# Nanobody design against a Tunicatimonas nucleotidyltransferase domain-containing protein

Target, a nucleotidyltransferase domain-containing protein from Tunicatimonas: MPLTNLLTSLLQKALPQIQAIYLFGSIAQGQSTPESDVDIAILCPERLEPLHRWNLAQQLARELHRDVDLIDLQQASTVMRFQVVSTSERIYTQDENKMAWWELQVYQLYLTLNDDRKPILDEIKKTGTIYGR

Starting nanobody, numbered sequentially: EVQLQASGGGLVQAGGSLRLSCAASRSILNAYVMGWYRQAPGKQRELVASIFGNGRTLYPDSVKGRFAISRDNAENTVYLQMNSLKPEDTAVYYCNTIFPGAGEFWGQGTQVTVSS

Predicted complex (target, then binder):
């Protein structure tokens, strides 16, 4: 069974309300080895409880025979959401149009985040606290 | 810096078609997303269509099935094919893009007027 089909089946069973699954990192870029970690990001309507997310990641690692990094996009930072959307393969979505709206918003928020950080970075440069960076 | 030139607007009868073009001053191959928006007098600007780097598209319900966005990477141009036009589609149409590291860029508008 292809990795994407197995992942989708396991995650839909464990999380019946799952809205999207992304595969990212070395596997998504075709640069993986049999020992490579599996980087997975998911979106559900609600945040996952930390213990539930941990248990699910362990279950996936056992089924895949590889280390698994499981990211809950509901709890992820704007920077992390942007990295997933811009570099990943979305292997499952409940609603193509809804997730396309969500992805567009991620790009737009990322642009706003960078603008908000500029005054802080400019102040550090002015005071010289990041000398020789 | 990216310059976007929108063109192809005009006057058309209801039920007719128009094709808008958005030519970019540099390669669009690496754009994260390119889109078309419209703004009618007294209304907020609204999304009409987007096309992502992976080719996926997004349409609001008001235009789904009537409008189609596409891209030509060799010509650095994004198109909006508008069919079955209605008077409520009358607006100034703008294209935009979001590029890695460079941010968001907007074109000048092109007027579309759909008569009854």
């Amino acid at each position: 069974m292809p990795l994407t089909n197995l992942l989708t089946s396991l995650l839909q069973k464990a999380l019946p309300q799952i809205q999207a699954i992304y595969l990212f990192g070395s596997i998504a870029q075709g640069q993986s080895t049999p020992e490579s970690d599996v980087d997975i990001a998911i979106l559900c309507p609600e945040r996952l409880e930390p213990l539930h997310r941990w248990n699910l990641a362990q279950q996936l690692a056992r089924e895949l025979h590889r280390d698994v990094d499981l990211i809950d996009l509901q709890q992820a930072s704007t920077v992390m959401r942007f990295q997933v959307v811009s570099t990943s393969e979305r292997i499952y979505t409940q609603d193509e149009n809804k997730m396309a709206w969500w992805e567009l918003q991620v790009y737009q928020l990322y642009l706003t985040l960078n603008d908000d950080r500029k005054p802080i970075l400019d102040e550090i440069k002015k005071t010289g606290t990041i000398y020789g960076r | 810096e990216v310059q976007l030139q929108a063109s192809g607007g005009g006057l058309v009868q209801a039920g007719g078609s128009l094709r808008l073009s958005c030519a970019a001053s540099r390669s669009i191959l690496n754009a994260y997303v390119m889109g078309w928006y419209r703004q009618a007098p007294g209304k907020q600007r609204e999304l009409v269509a987007s096309i992502f780097g992976n080719g996926r598209t997004l349409y609001p319900d008001s235009v789904k099935g009537r409008f189609a966005i596409s891209r030509d990477n060799a010509e650095n141009t994004v198109y909006l094919q508008m069919n079955s036009l209605k008077p409520e589609d009358t607006a100034v149409y703008y294209c935009n893009t979001i590029f890695p590291g460079a941010g968001e860029f907007w074109g000048q508008g092109t007027q579309v007027t759909v008569s009854s």

All structures and binding changes here are computational predictions, and none has been measured.

## CDR1, CDR2 and the target's charged patch

Y32->L + N54->R + R56->T is predicted to bind more tightly than the starting design. In CDR1, L32 keeps the tyrosine's contacts with target S86 and Y107 but lets go of F82. In CDR2, R54 takes over from R56 beside target R90, a like charge, and forms a salt bridge to E103, where N54 had no lasting contact. T56 replaces the old salt bridge to target E96 with a hydrogen bond. Both acids now have a partner, which may help, though no single mutation can take the credit. This variant becomes the current lead.

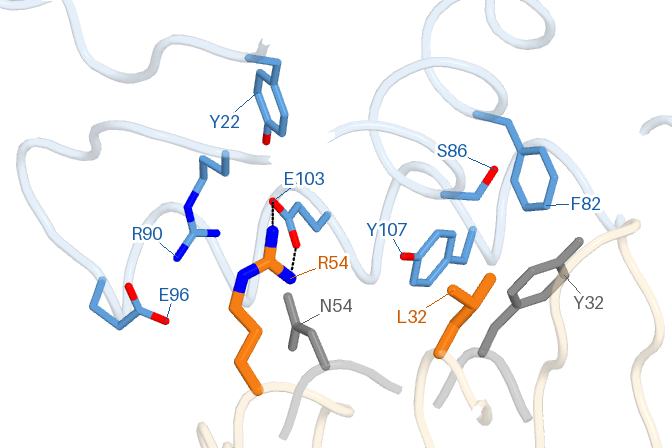
Y32->L and N54->R near target S86, R90, E103 and Y107, with old side chains in gray, new ones in orange and target residues in blue. Here and below, any dashes link polar atoms that lie close in one sampled model; the text counts only contacts that most of the models share.

L32->T + T56->R scores far below the current lead. The variant has no reliable predicted placement, so its contacts can't be read. It removes the leucine lying against target S86 and Y107 and the threonine bonded to E96, and either loss could matter.

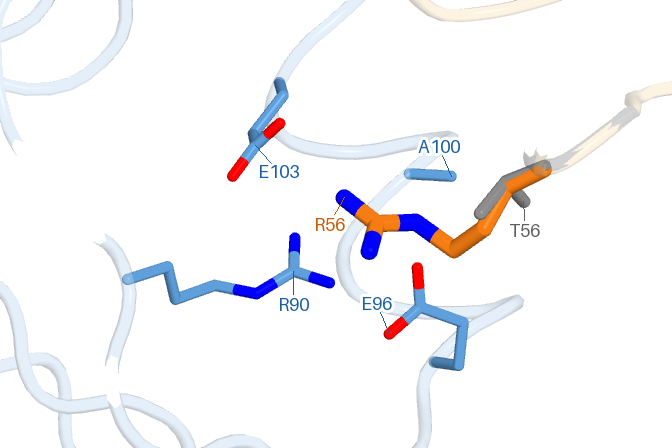
T56->R laid onto the earlier pose, near target R90, E96 and E103.

## CDR3 and CDR1 around target Y107 to L111

With E104->Q, predicted binding is tighter. This CDR3 residue still rests against target L111, and in a shifted pose it adds a hydrogen bond to target Q108. A neutral amide can donate hydrogen bonds and is probably easier to bury beside a leucine than a carboxylate. Q104 is carried forward.

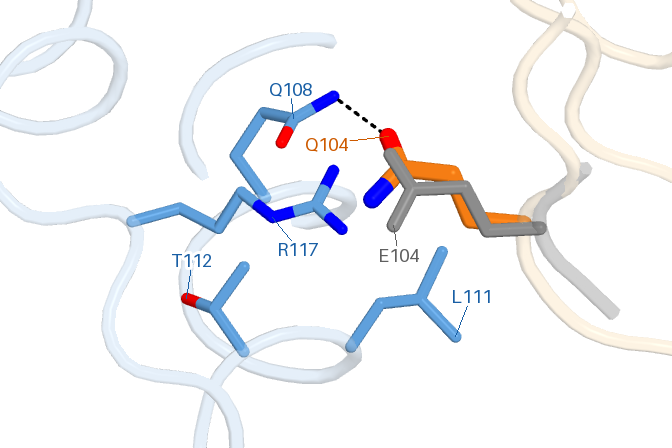
E104->Q near target Q108 and L111, with the old binder laid onto the new pose.

L32->Y is predicted to bind far more weakly. The restored tyrosine keeps target Y107 and hydrogen-bonds to E103, but loses S86. Meanwhile binder V33 comes away from target L104 and Y107, and binder F52 from L104. The new polar bond apparently can't pay for that lost hydrophobic packing, so L32 stays.

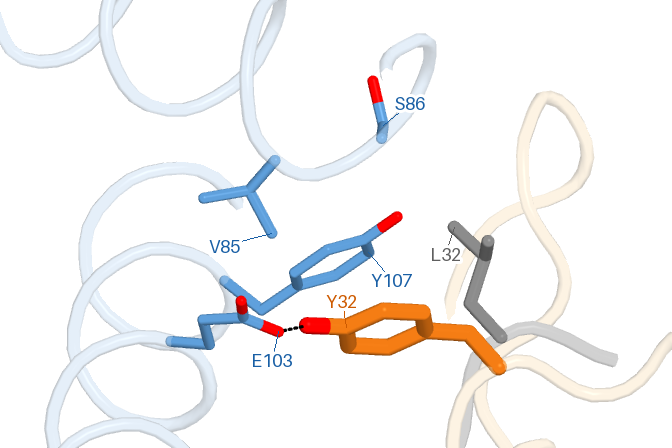
L32->Y among target V85, S86, E103 and Y107.

## CDR2 and CDR3 along the target's E96 to L111 helix

T56->R + N96->T scores far below the current lead. R56 trades the threonine's hydrogen bond to target E96 for a salt bridge to E103 and a place beside R90. The pose moves, binder R54 is no longer close to R90, and binder L58 loses target L104. Binder position 96, in CDR3, has no stable contact either way. Two arginines may be competing for one site, though N96->T could also contribute.

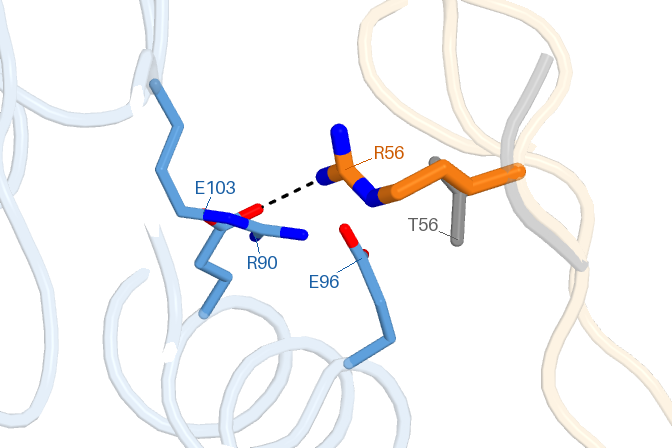
T56->R near target R90, E96 and E103, with the old binder laid onto the new pose.

For S50->E + Y59->F + I98->V, the prediction is much weaker binding. In CDR2, E50 presses against target L104, which serine only grazed, and position 59 remains marginal to target W101. In CDR3, the shorter V98 hardly reaches target L111, which isoleucine covered. The pose shifts and binder V33 loses L104. A charge against a leucine and thinner packing at L111 are both plausible costs.

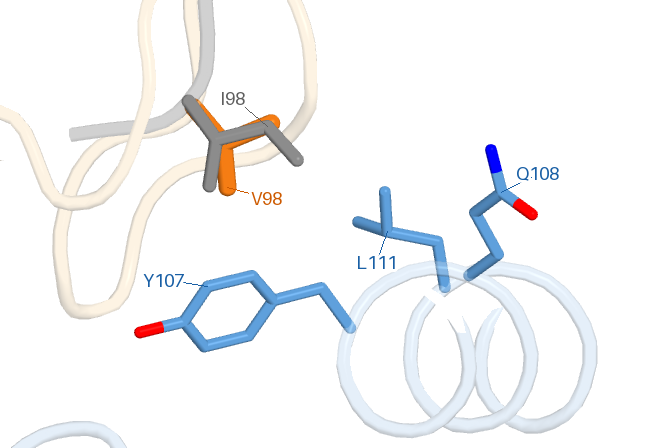
I98->V near target Y107, Q108 and L111.

R54->H scores below the current lead. Histidine hydrogen-bonds to target E103, but the salt bridge and the contact with R90 are gone. This suggests that arginine's reach and charge are worth more here than the repulsion from R90 costs.

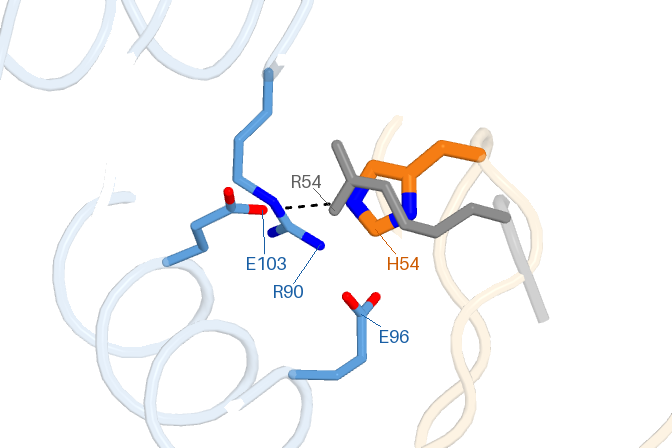
R54->H beside target R90, E96 and E103.

F52->Y + N96->I is predicted to bind much more weakly, and the model cannot place it with confidence. Binder F52 normally sits against target A100, L104 and Y107, a largely nonpolar spot that may not accommodate a hydroxyl. N96 has no regular target contact, but replacing it could disturb CDR3, so the cause remains open.

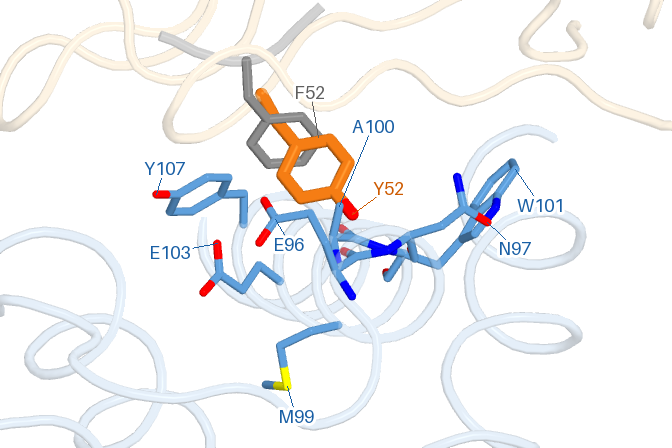
F52->Y laid onto the earlier pose, near target A100, W101, E103 and Y107.

L32->W + L58->Y also lands far below the current lead. W32 keeps target Y107 and exchanges S86 for F82. In CDR2, Y58 keeps target N97, A100 and W101 but loses L104. In the altered pose, binder Y59 gains a backbone hydrogen bond to N97, while T56 parts from target E96 entirely. One or both rings may be too bulky for the original fit.

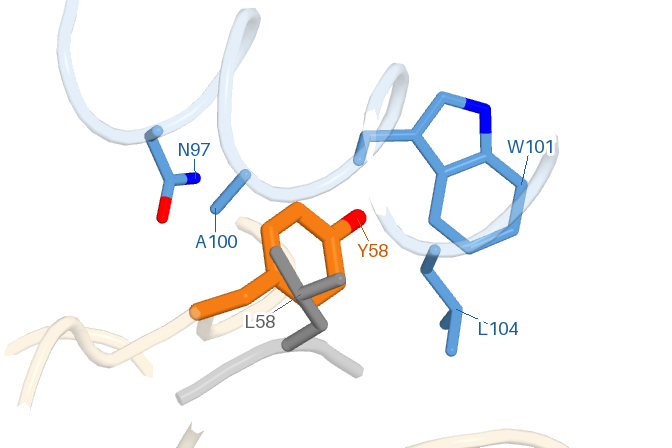
L58->Y among target N97, A100, W101 and L104.

I98->P brings a large drop in predicted binding, with no dependable pose. Isoleucine supplied hydrophobic contact with target L111. Proline has less reach and no backbone NH, so it may both give up that contact and distort the base of CDR3.

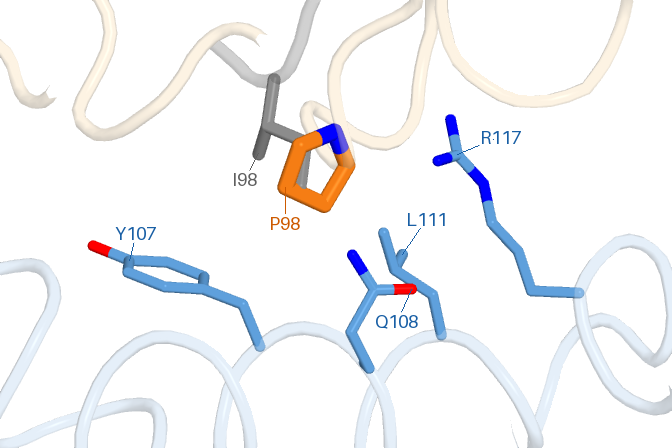
I98->P laid onto the earlier pose, near target Y107, Q108 and L111.

## The target's W101 face and the CDR3 loop

L58->I + G101->D is predicted to bind more tightly. I58 stays against target A100 and W101, without the leucine's contacts to N97 and L104. Binder position 101, in CDR3, has no persistent contact as glycine or aspartate. The contacts don't explain the gain. Both mutations join the current lead.

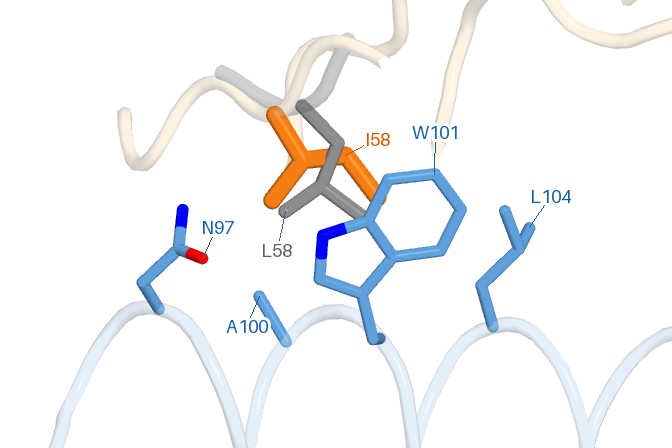
L58->I near target N97, A100, W101 and L104.

M34->V + T57->K + P100->R scores about level with the current lead. Binder position 34 in CDR1 stays out of the interface, and 57 in CDR2 still only brushes target N97. R100 in CDR3 newly reaches target F82, S86 and T87, but the added contact brings no net gain in this combination. None is kept.

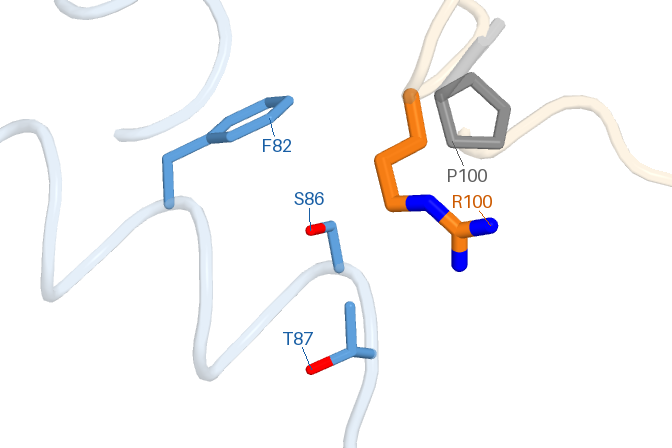
P100->R beside target F82, S86 and T87.

A102->L leaves predicted binding essentially unchanged. Neither side chain at this CDR3 position engages the target steadily, so the extra hydrophobic bulk presumably has nothing to cover. A102 stays.

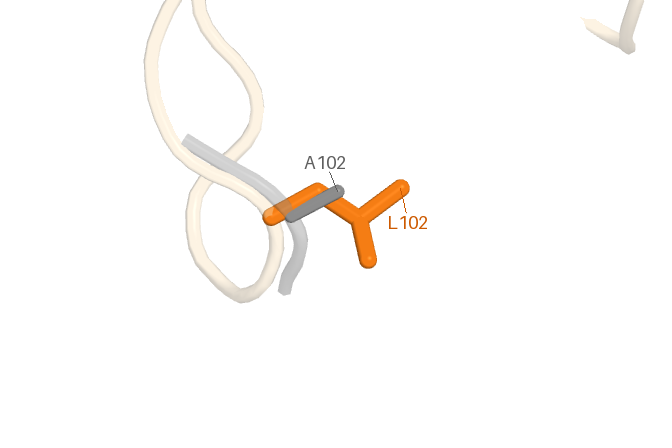
A102->L, with no target residue near enough to draw.

Y59->L is predicted to bind more weakly. Both residues only skim target W101, so direct contacts don't account for it. The pose does move, which hints that the tyrosine helps position CDR2.

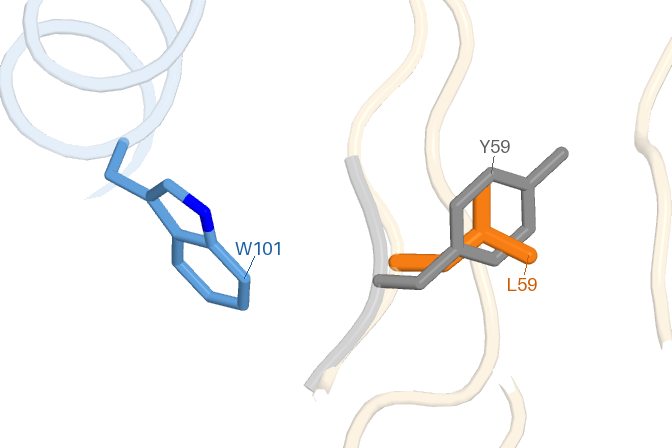
Y59->L next to target W101.

L32->V + I58->M scores far below the current lead. Binder L32 touches target F82, S86 and Y107 at this stage, and the smaller valine retains only Y107. M58 meets target A100 and W101 as isoleucine did. The pose changes, and binder R54 gains a hydrogen bond to the backbone of target V85. Lost packing at 32 is the more visible cost, but methionine may share the blame.

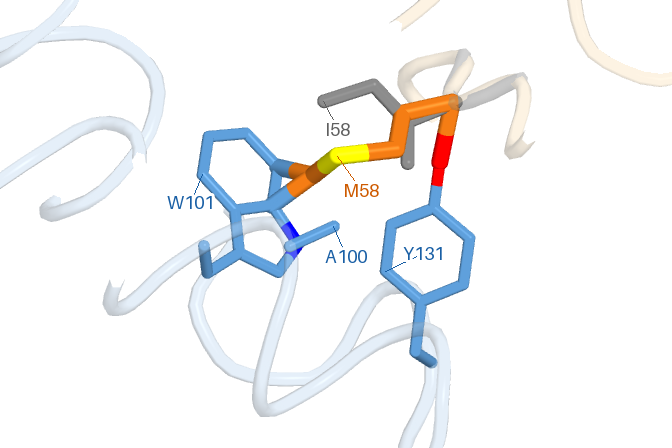
I58->M near target A100, W101 and Y131, with the old binder laid onto the new pose.

I58->L weakens predicted binding. Both isomers contact target A100 and W101, so any difference presumably lies in finer details of shape. Because binder D101 is still present, this variant shows that isoleucine is favored in its own right, while the contribution of D101 remains unknown.

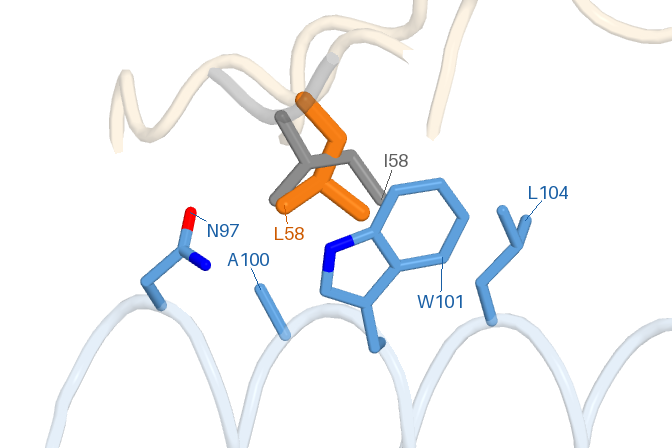
I58->L among target N97, A100, W101 and L104.

## The overall design

The best design carries Y32->L + N54->R + R56->T + L58->I + G101->D + E104->Q. It is predicted to bind far more tightly than the start, with moderate confidence in the modelled interface.

Final nanobody: EVQLQASGGGLVQAGGSLRLSCAASRSILNALVMGWYRQAPGKQRELVASIFGRGTTIYPDSVKGRFAISRDNAENTVYLQMNSLKPEDTAVYYCNTIFPDAGQFWGQGTQVTVSS

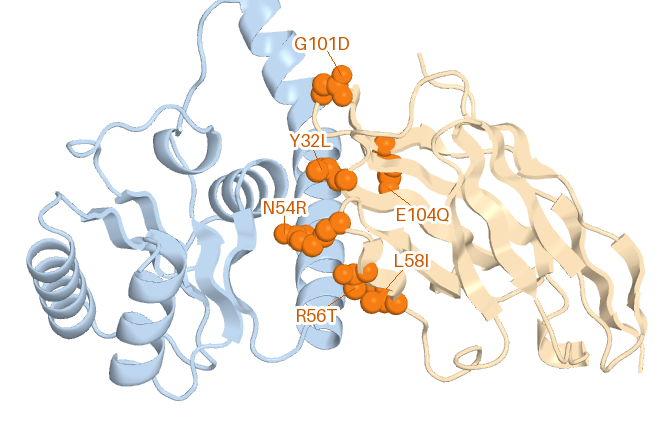
The whole final complex, with the target in pale blue, the binder in pale orange and the side chains that differ from the start as orange spheres.

## What this target wants from a binder

The predictions favor close hydrophobic coverage of the target's helical face. Binder L32 lies against F82, S86 and Y107, with V33 on L104 and Y107, and F52 on A100, L104 and Y107. I58 covers A100 and W101, helped at W101 by framework L47, and I98 meets L111. Shape matters: leucine is preferred to tyrosine at 32, and isoleucine to leucine at 58.

For polar contacts, they favor an arginine at binder 54 paired with target E103, a small hydrogen-bonding threonine at 56 facing E96, and framework Y37 bonded to Q108. At binder 104, neutral glutamine beats glutamate beside target L111, although its hydrogen bond to Q108 is absent from the final model.

The predictions argue against proline at binder 98, histidine at 54 and leucine at 59. A second arginine at 56, tyrosine at 52 or 58, glutamate at 50, and tryptophan or a smaller residue at 32 are also suspect, though each was tested only alongside other mutations. Above all, avoid gaining a hydrogen bond at the expense of the packing around target L104 and Y107.